The target is a MarR-type helix-turn-helix domain protein from Actinomycetota, and the sequence used here may be just one of its domains. Its site is mostly helical, mixing aromatic and aliphatic side chains with charged ones, many of them acidic.

Target sequence: MLSEEFSKEMWDCWRDVSVAYGTFAKKMGVDTSELYVVDALWDEPEGLSQRSICEVCDMGKQTISAICKRLAARDVVVAHAGQADKRERIMALTDEGREQWRLPVESMRELEMKAAGAIGVEEGELFIRVIKQYAKTFQEEVQR

The starting design is a 74-residue minibinder: MMSFLRGFTKLLILIQMANSDERADHAPSERLRRAYERDYRELKRLLRDVRSGKVSPHRAIDRAYRVAERASGR

A model of the two together, with the target as the first chain:
């Protein structure tokens, strides 16, 4: 039987990932929430609605609106009306925003690949075994 | 804060991309190297769509599975 501390540590693992992104953002001299927003827009030259950005970043509408206003004030993003819904605000990176944020975003993505690539065969096989154990038990109980 | 499901899906795609990249580097033939490079590029496009929210986590998992299934047939 797993301890109650195991459950806390399991969710702390995801908090550790968030902390790592925050530490990276601080080292690069950028705000963490702004980095998440800029990363979401990075490969979308036509931009994203603020609603989509809220969903992707898992942040509230007021928070995303405030972030987008700060980024716009620094010429990182521009807003335009949605084609289907003129009340919808579409946010897109400017050329200046891409220049300012190229190093933070590309460095972050490079670190993501390096961290993923460092997962060894032994740890990968353990991860798969745990998931398969869960699925096996679930399937056995369903068939009872 | 990033959605747990979206973040977990991103992590899984990154792991699969890293594996495809390593397999390309160690491929015994040019044909296999190019096949793994194609897998890498397909996963990279999928990761882009997950990052932007263009593809749901559920659909992304299905697409990543198809890439793995194709690779296992080699």
């Amino acid at each position: 039987m797993l301890s109650e501390e195991f459950s806390k540590e399991m969710w702390d693992c995801w908090r550790d990932v968030s902390v790592a992104y925050g530490t990276f953002a601080k080292k690069m001299g950028v705000d963490t929430s702004e980095l998440y927003v800029v990363d979401a827009l990075w490969d979308e030259p036509e931009g994203l609605s603020q609603r989509s950005i809220c969903e992707v970043c898992d942040m509230g509408k007021q928070t995303i609106s405030a972030i987008c206003k700060r980024l716009a004030a620094r010429d990182v993003v521009v807003a335009h009306a949605g084609q289907a819904d003129k009340r919808e605000r579409i946010m897109a990176l400017t050329d200046e925003g891409r220049e300012q944020w190229r190093l933070p975003v590309e460095s972050m993505r490079e670190l993501e690949m390096k961290a993923a690539g460092a997962i060894g065969v032994e740890e990968g096989e353990l991860f798969i075994r745990v998931i398969k154990q869960y699925a096996k038990t679930f399937q056995e109980e369903v068939q009872r | 804060m990033m959605s747990f499901l979206r973040g977990f899906t991103k992590l899984l795609i990154l792991i699969q991309m890293a594996n495809s990249d390593e397999r390309a580097d160690h491929a015994p033939s040019e044909r296999l190297r190019r096949a793994y490079e194609r897998d890498y590029r397909e996963l990279k496009r999928l990761l882009r769509d997950v990052r932007s929210g263009k593809v749901s986590p559920h659909r992304a998992i299905d697409r990543a599975y198809r890439v793995a299934e194709r690779a296992s047939g080699r």

All structures and outcomes here are computed, and none has been checked by experiment. Each step alters the baseline, the best design so far. Residues belong to the binder unless marked as the target's.

## Step 1: T9V and K10L

What happens when T9V and K10L make two neighbors in helix 1 hydrophobic?

Result: Computed binding goes down sharply, and the binder can no longer be placed reliably. T9 has no stable contact, but K10 hydrogen-bonds to target Y21 and pairs with target E112. Leucine can do neither, making K10L the likelier cause.

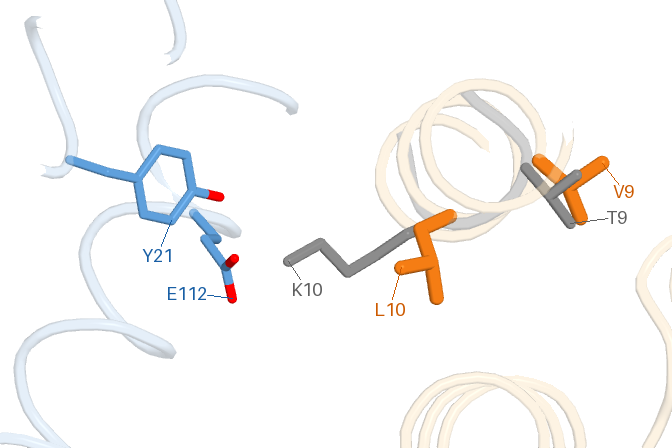
K10L and T9V appear with old side chains in gray, new ones in orange, and target Y21 and E112 in blue. These views use one predicted model apiece and draw its polar contacts as dashes; some don't hold up in repeat predictions, and the text doesn't count them.

## Step 2: S52D

How does S52D, adding a negative charge to helix 2, fare?

Result: It ranks far lower, with no dependable binding arrangement. S52 hydrogen-bonds to target E44 and rests against target L48. An aspartate there probably repels the glutamate.

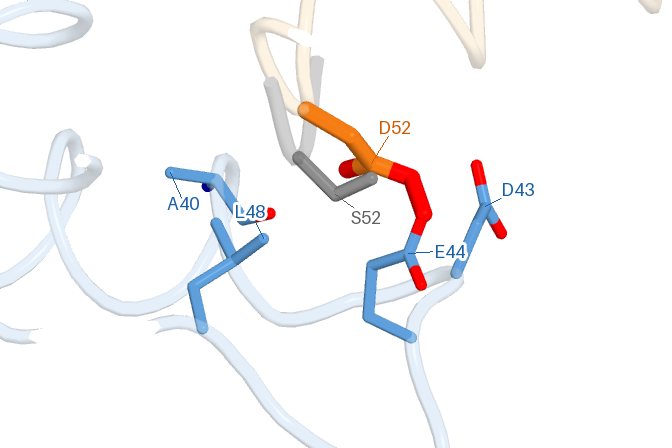
S52D is shown with target A40, D43, E44 and L48.

## Step 3: I61V

Does trimming one carbon from helix 3 with I61V matter?

Result: It is predicted to improve binding and joins the baseline. Neither side chain holds a target contact, yet L12, I15 and N19 gain packing against target I128, G124 and V121, respectively. The smaller residue may let helix 1 settle differently.

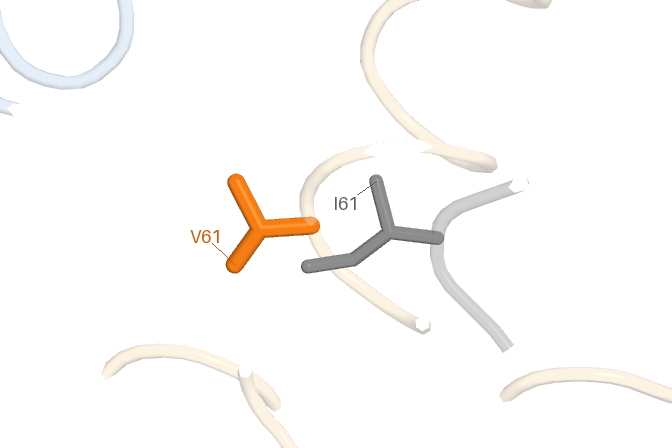
I61V is shown with no target residue close enough to draw.

## Step 4: D62N

What does removing a helix 3 charge through D62N do?

Result: The ranking hardly moves, and D62 stays. Neither residue engages the target, and the loss of L12's contact with target I128 appears to cost little.

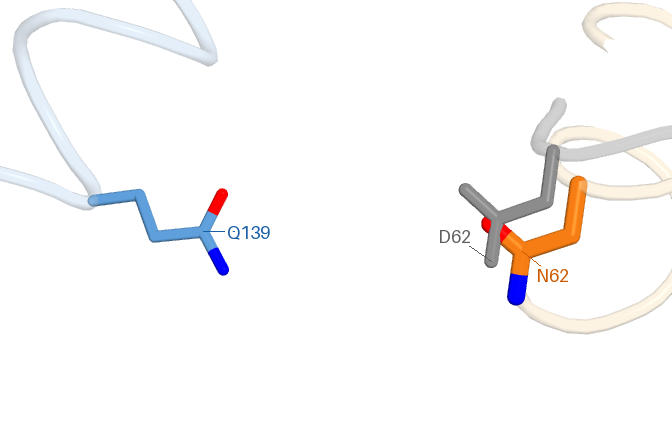
D62N is shown with target Q139.

## Step 5: M2V

How does the N-terminal loop respond to M2V?

Result: The substitution is computed to be strongly unfavorable. Methionine lies against target Y21 and Y36, whereas valine only grazes target D58. A short, branched side chain probably cannot reach those rings.

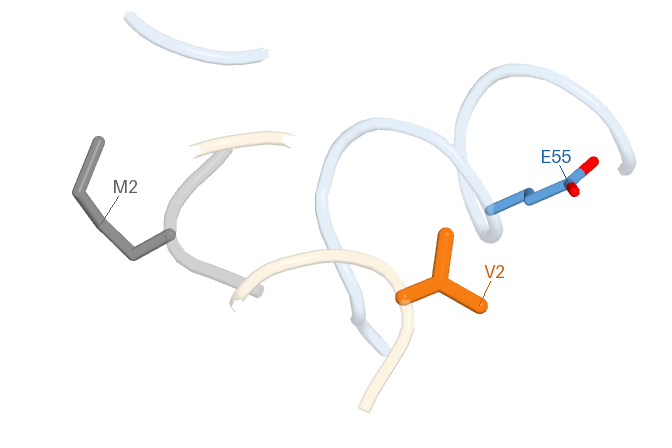
M2V is shown near target E55, with the old binder overlaid on the new pose.

## Step 6: R6Q and S52G

What follows from combining R6Q in helix 1 with S52G in helix 2?

Result: Computed binding goes up, and both are carried forward. Q6 keeps arginine's packing against target V56, while G52 gives up the hydrogen bond to target E44. Elsewhere, Y65 gains target I128, as F8 leaves target W14 and K54 leaves target E44. Less bulk may ease the fit, but neither substitution can be credited alone.

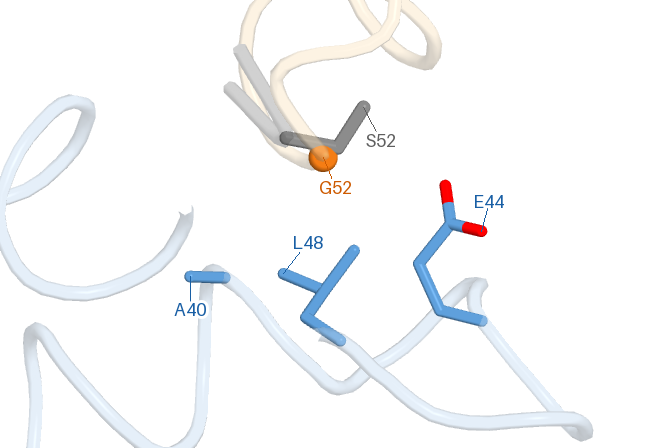
S52G is shown with target A40, E44 and L48.

## Step 7: F8N and R51A

Where do F8N in helix 1 and R51A in helix 2 leave the design?

Result: It ranks far lower, and no convincing complex emerges. F8 packs against target F127 and I131, while R51 forms salt bridges with target D39 and E112, despite the positive target R109 nearby. Losing either the ring or the charge could be responsible.

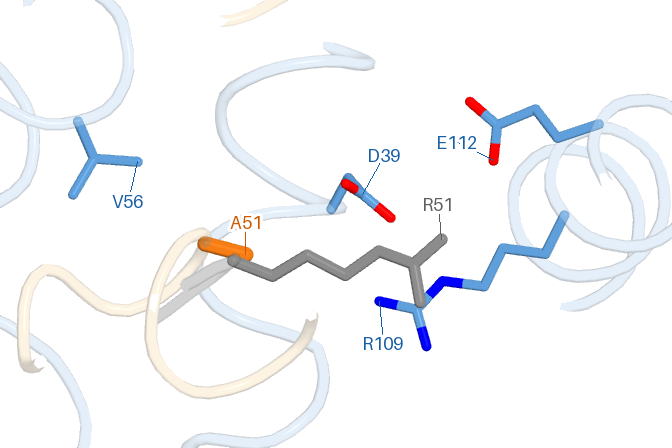
R51A is shown with target D39, V56, R109 and E112.

## Step 8: M1L and Y40L

What if M1L and Y40L put leucines at the N-terminus and in helix 2?

Result: They are predicted to weaken binding greatly. L1 sits more firmly against target S18 and L12 gains target F127, but position 40 loses its light touch on target M113. The salt bridge from E69 to target K132 also disappears, which may contribute, though these shifts hardly explain so large a drop.

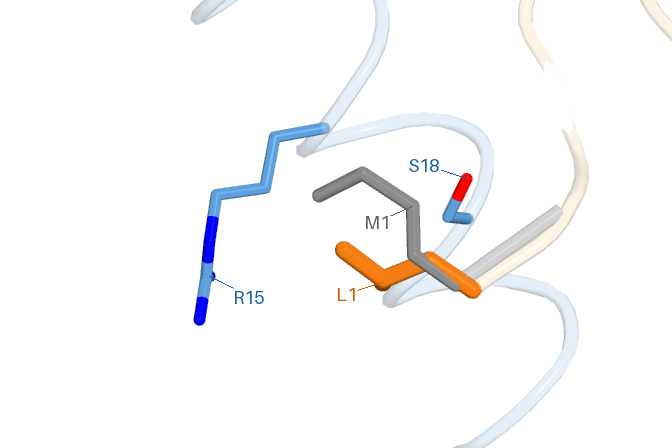
M1L is shown with target R15 and S18.

## Step 9: L14R and N19F

How does helix 1 take a new charge and a new ring, L14R and N19F?

Result: Computed binding goes down steeply, leaving the binder's placement uncertain. L14 packs against target E112 and M113, and N19 against target V121. Arginine could be repelled by target R109, or phenylalanine could crowd its surroundings.

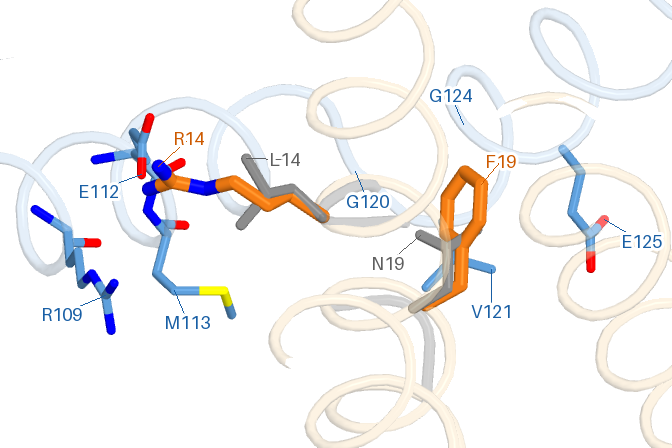
L14R and N19F are overlaid on the earlier pose, near target R109, E112, M113, V121 and G124.

## Step 10: F8L

What comes of exchanging aromatic for aliphatic in helix 1 with F8L?

Result: It is predicted to impair binding severely. Leucine keeps target F127 but misses target I131, and M2 loses its packing against target W14. Hydrophobicity alone seems insufficient here without phenylalanine's reach and flat face.

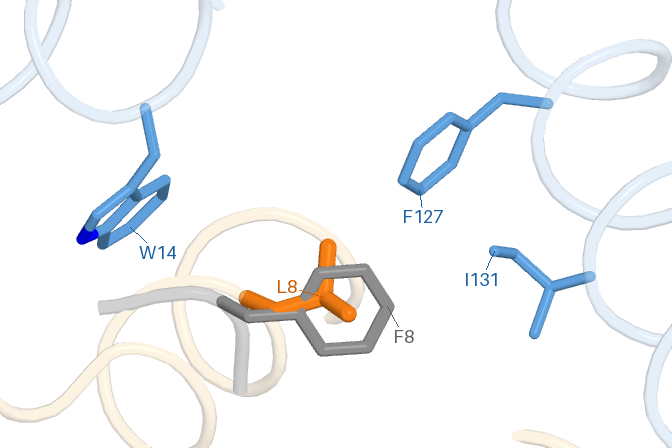
F8L is shown with target W14, F127 and I131.

## Step 11: K44Q

Does K44Q, neutralizing a helix 2 lysine, shift the prediction?

Result: Computed binding is essentially unchanged, and the baseline stands. Neither residue makes a lasting target contact, and new packing between M1 and target S18 brings no evident benefit.

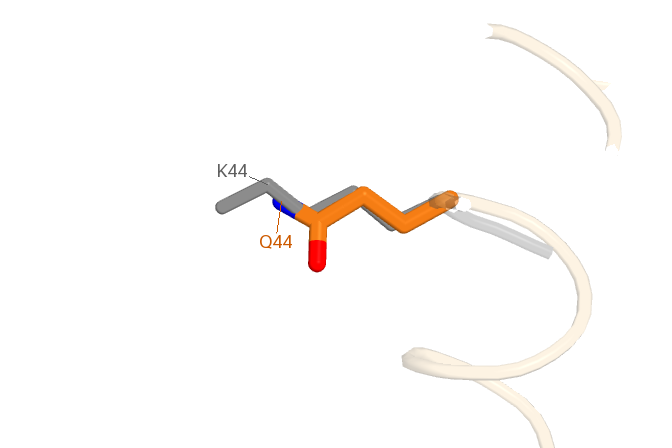
K44Q is shown with no target residue within drawing range.

## Step 12: Q6Y and G7S

What is the effect of enlarging two helix 1 residues through Q6Y and G7S?

Result: The pair ranks lower. Y6 touches target E55 as well as V56, S7 meets target W14, and K54 regains target E44. Meanwhile, M2 loses its packing against target W14 and Y21. New contacts need not add up to a better interface.

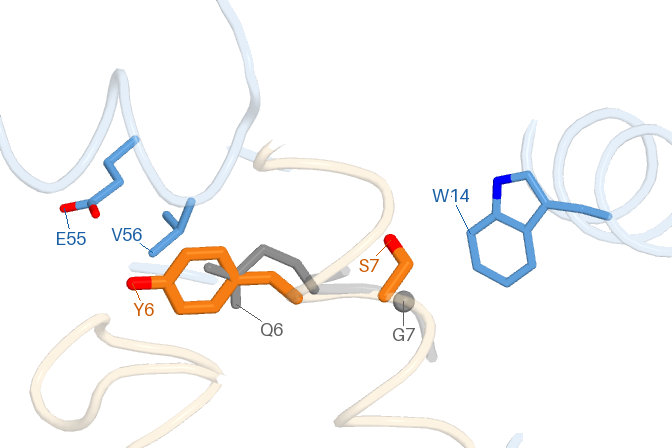
Q6Y and G7S are shown with target W14, E55 and V56.

## Step 13: G7M

What about G7M alone, a longer side chain in the same helix?

Result: It ranks about level and is not kept. M7 packs against target W14 and Y21 just as M2 loses both, so one methionine seemingly stands in for the other. Serine in the previous step replaces only one of those contacts, although Q6Y clouds the comparison.

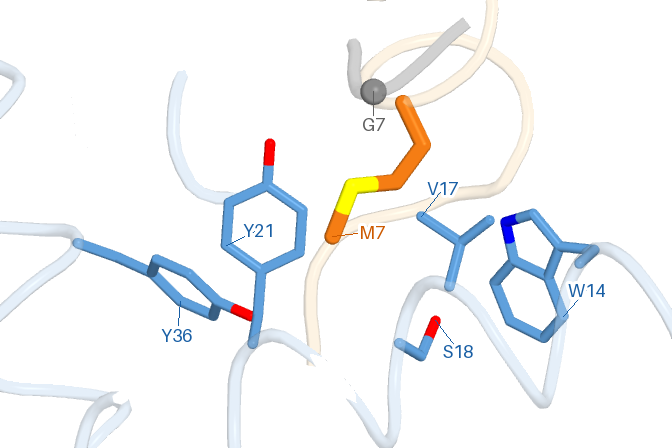
G7M is shown with target W14, V17, S18, Y21 and Y36.

## Step 14: M1V and F4L

How do M1V at the N-terminus and F4L in helix 1 perform together?

Result: They are computed to be unfavorable. Position 1 trades faint contacts with target R15 and S18 for equally faint ones elsewhere. L4 keeps target W14 and adds target W11, but M2 loses target Y21. A displaced N-terminal loop is a possible cause.

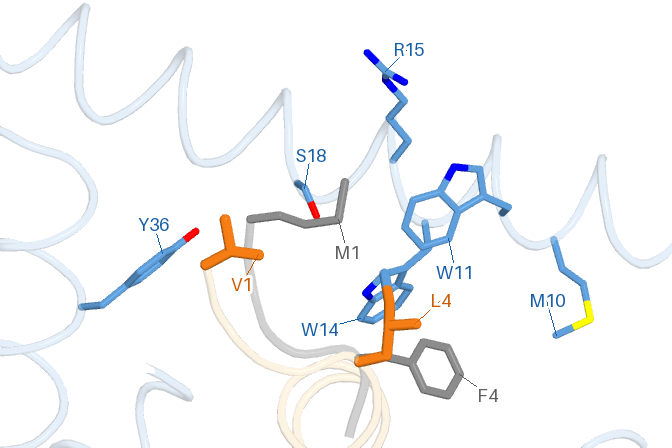
F4L and M1V are shown with target W11, W14, R15, S18 and Y36.

## Step 15: A18V

What do two extra methyl groups in helix 1, from A18V, bring?

Result: The design ranks much lower. A18 rests on target A116, and valine also reaches target M113 and G117. Other packing appears too, but E69 loses its salt bridge to target K132. Valine may act as a wedge where the helices approach closely.

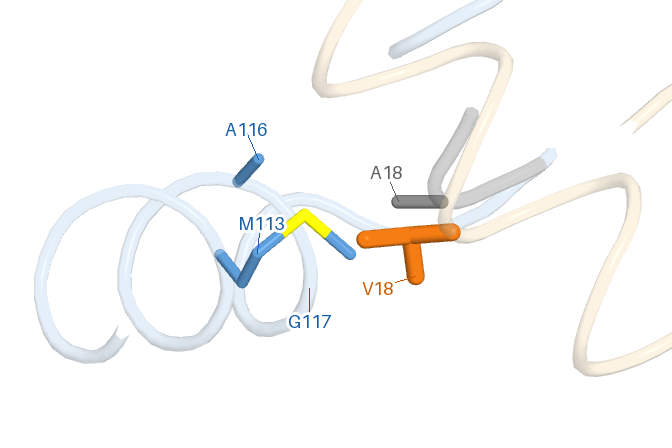
A18V is shown with target M113, A116 and G117.

## Step 16: A64V

How does the same exchange play out in helix 3, as A64V?

Result: It is predicted to strengthen binding greatly and enters the baseline. Alanine has no stable contact, and valine merely brushes target I128. That target residue now packs against I15 instead of L12, Q16 and Y65. L12 gains target F127, and N19 hydrogen-bonds to the backbone of target G124. The benefit probably comes from reseating helix 1.

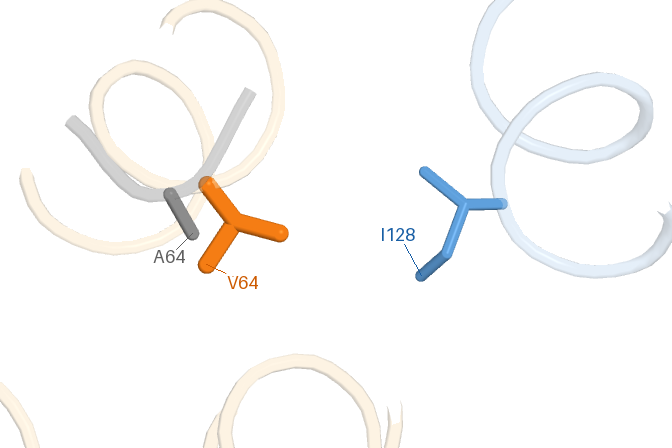
A64V is shown with target I128.

## Step 17: R23M and Y65L

What changes with R23M in helix 1 and Y65L in helix 3?

Result: Computed binding goes down markedly. L65 still packs against target K132, but methionine cannot keep R23's salt bridge to target E125. I15 loses target I128, and N19 loses its hydrogen bond. R23 may anchor this end of the helix, though it is not tested alone.

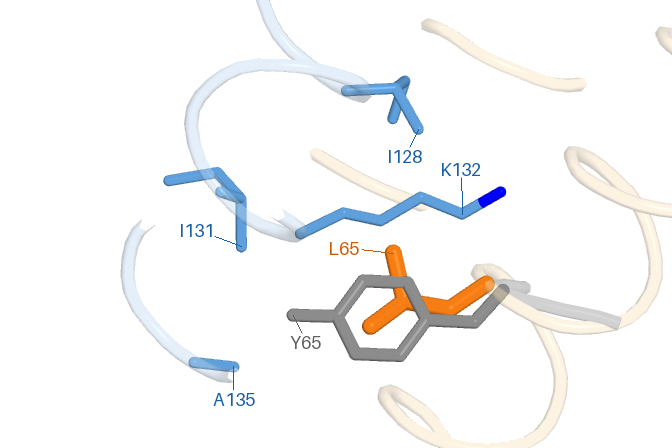
Y65L is shown with target I128, I131, K132 and A135.

## Step 18: M2Q and I15M

Where does M2Q in the N-terminal loop, paired with I15M in helix 1, rank?

Result: It ranks lower. M15 retains isoleucine's partners and adds target A116. Q2, however, makes only glancing contacts, where M2 packs against target W14, Y21 and Y36 and hydrogen-bonds through its backbone to that tryptophan. A polar amide probably suits this aromatic patch poorly, though I15M may contribute.

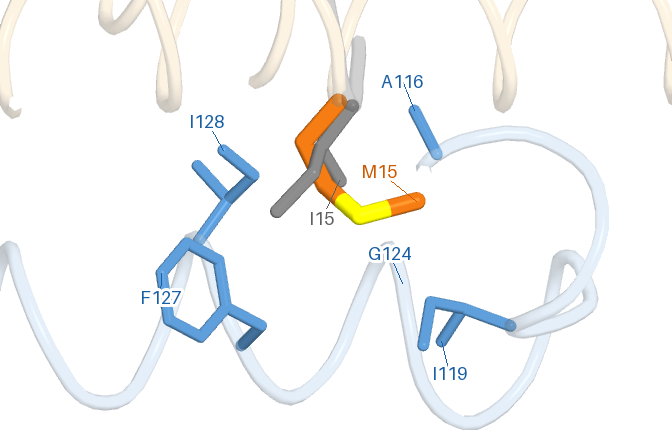
I15M is shown with target A116, I119, G124, F127 and I128.

## Step 19: K10E and E69R

What happens when K10E in helix 1 and E69R in helix 3 reverse two charges?

Result: The combination is computed to be highly unfavorable. K10's salt bridge with target E112 becomes a close approach of two acids, and R69 loses glutamate's bridge to target K132. M2, I15 and N19 also shed contacts. Mismatched charge at either position could explain the drop.

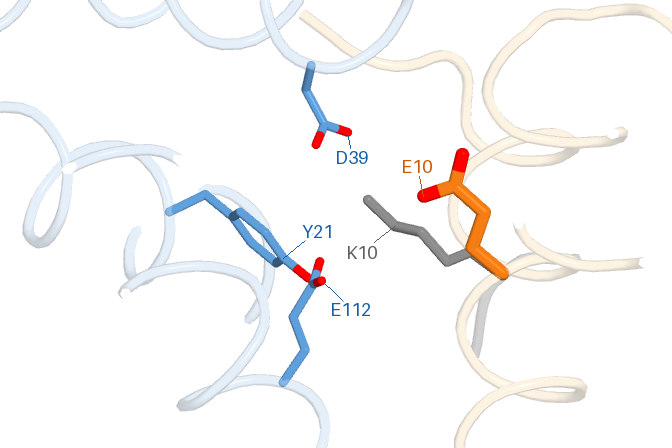
K10E is shown with target Y21, D39 and E112.

## What the predictions favor

The best design overall carries R6Q, S52G, I61V and A64V. It ranks far higher than the start and has a confidently predicted interface.

Final sequence: MMSFLQGFTKLLILIQMANSDERADHAPSERLRRAYERDYRELKRLLRDVRGGKVSPHRAVDRVYRVAERASGR

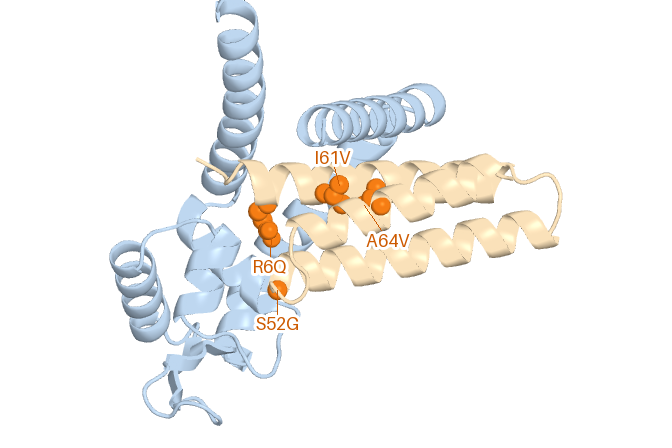
The whole final complex shows the target in pale blue and the binder in pale orange, with side chains that differ from the start as orange spheres.

The predictions favor a hydrophobic strip along the N-terminal loop and helix 1. It has a long methionine at position 2 against target W14, Y21 and Y36, and a phenylalanine at 8 against target F127 and I131. Aliphatic L14 and I15 continue the strip, with a small alanine at 18 facing target A116.

Around it, they favor complementary polar groups: K10 and R51 for target E112, R51 also for target D39, R23 for target E125, E69 for target K132, and N19 for the backbone of target G124. These preferences, like those at 14 and 15, rest on modelled contacts and paired substitutions. Valines at 61 and 64 each improve predicted binding, apparently by adjusting how helix 1 sits.

The changes to avoid are an acid at 52 or 10 beside the target's glutamates, shorter or polar side chains at 2 and 8, and added bulk at 18, even when it creates more contacts.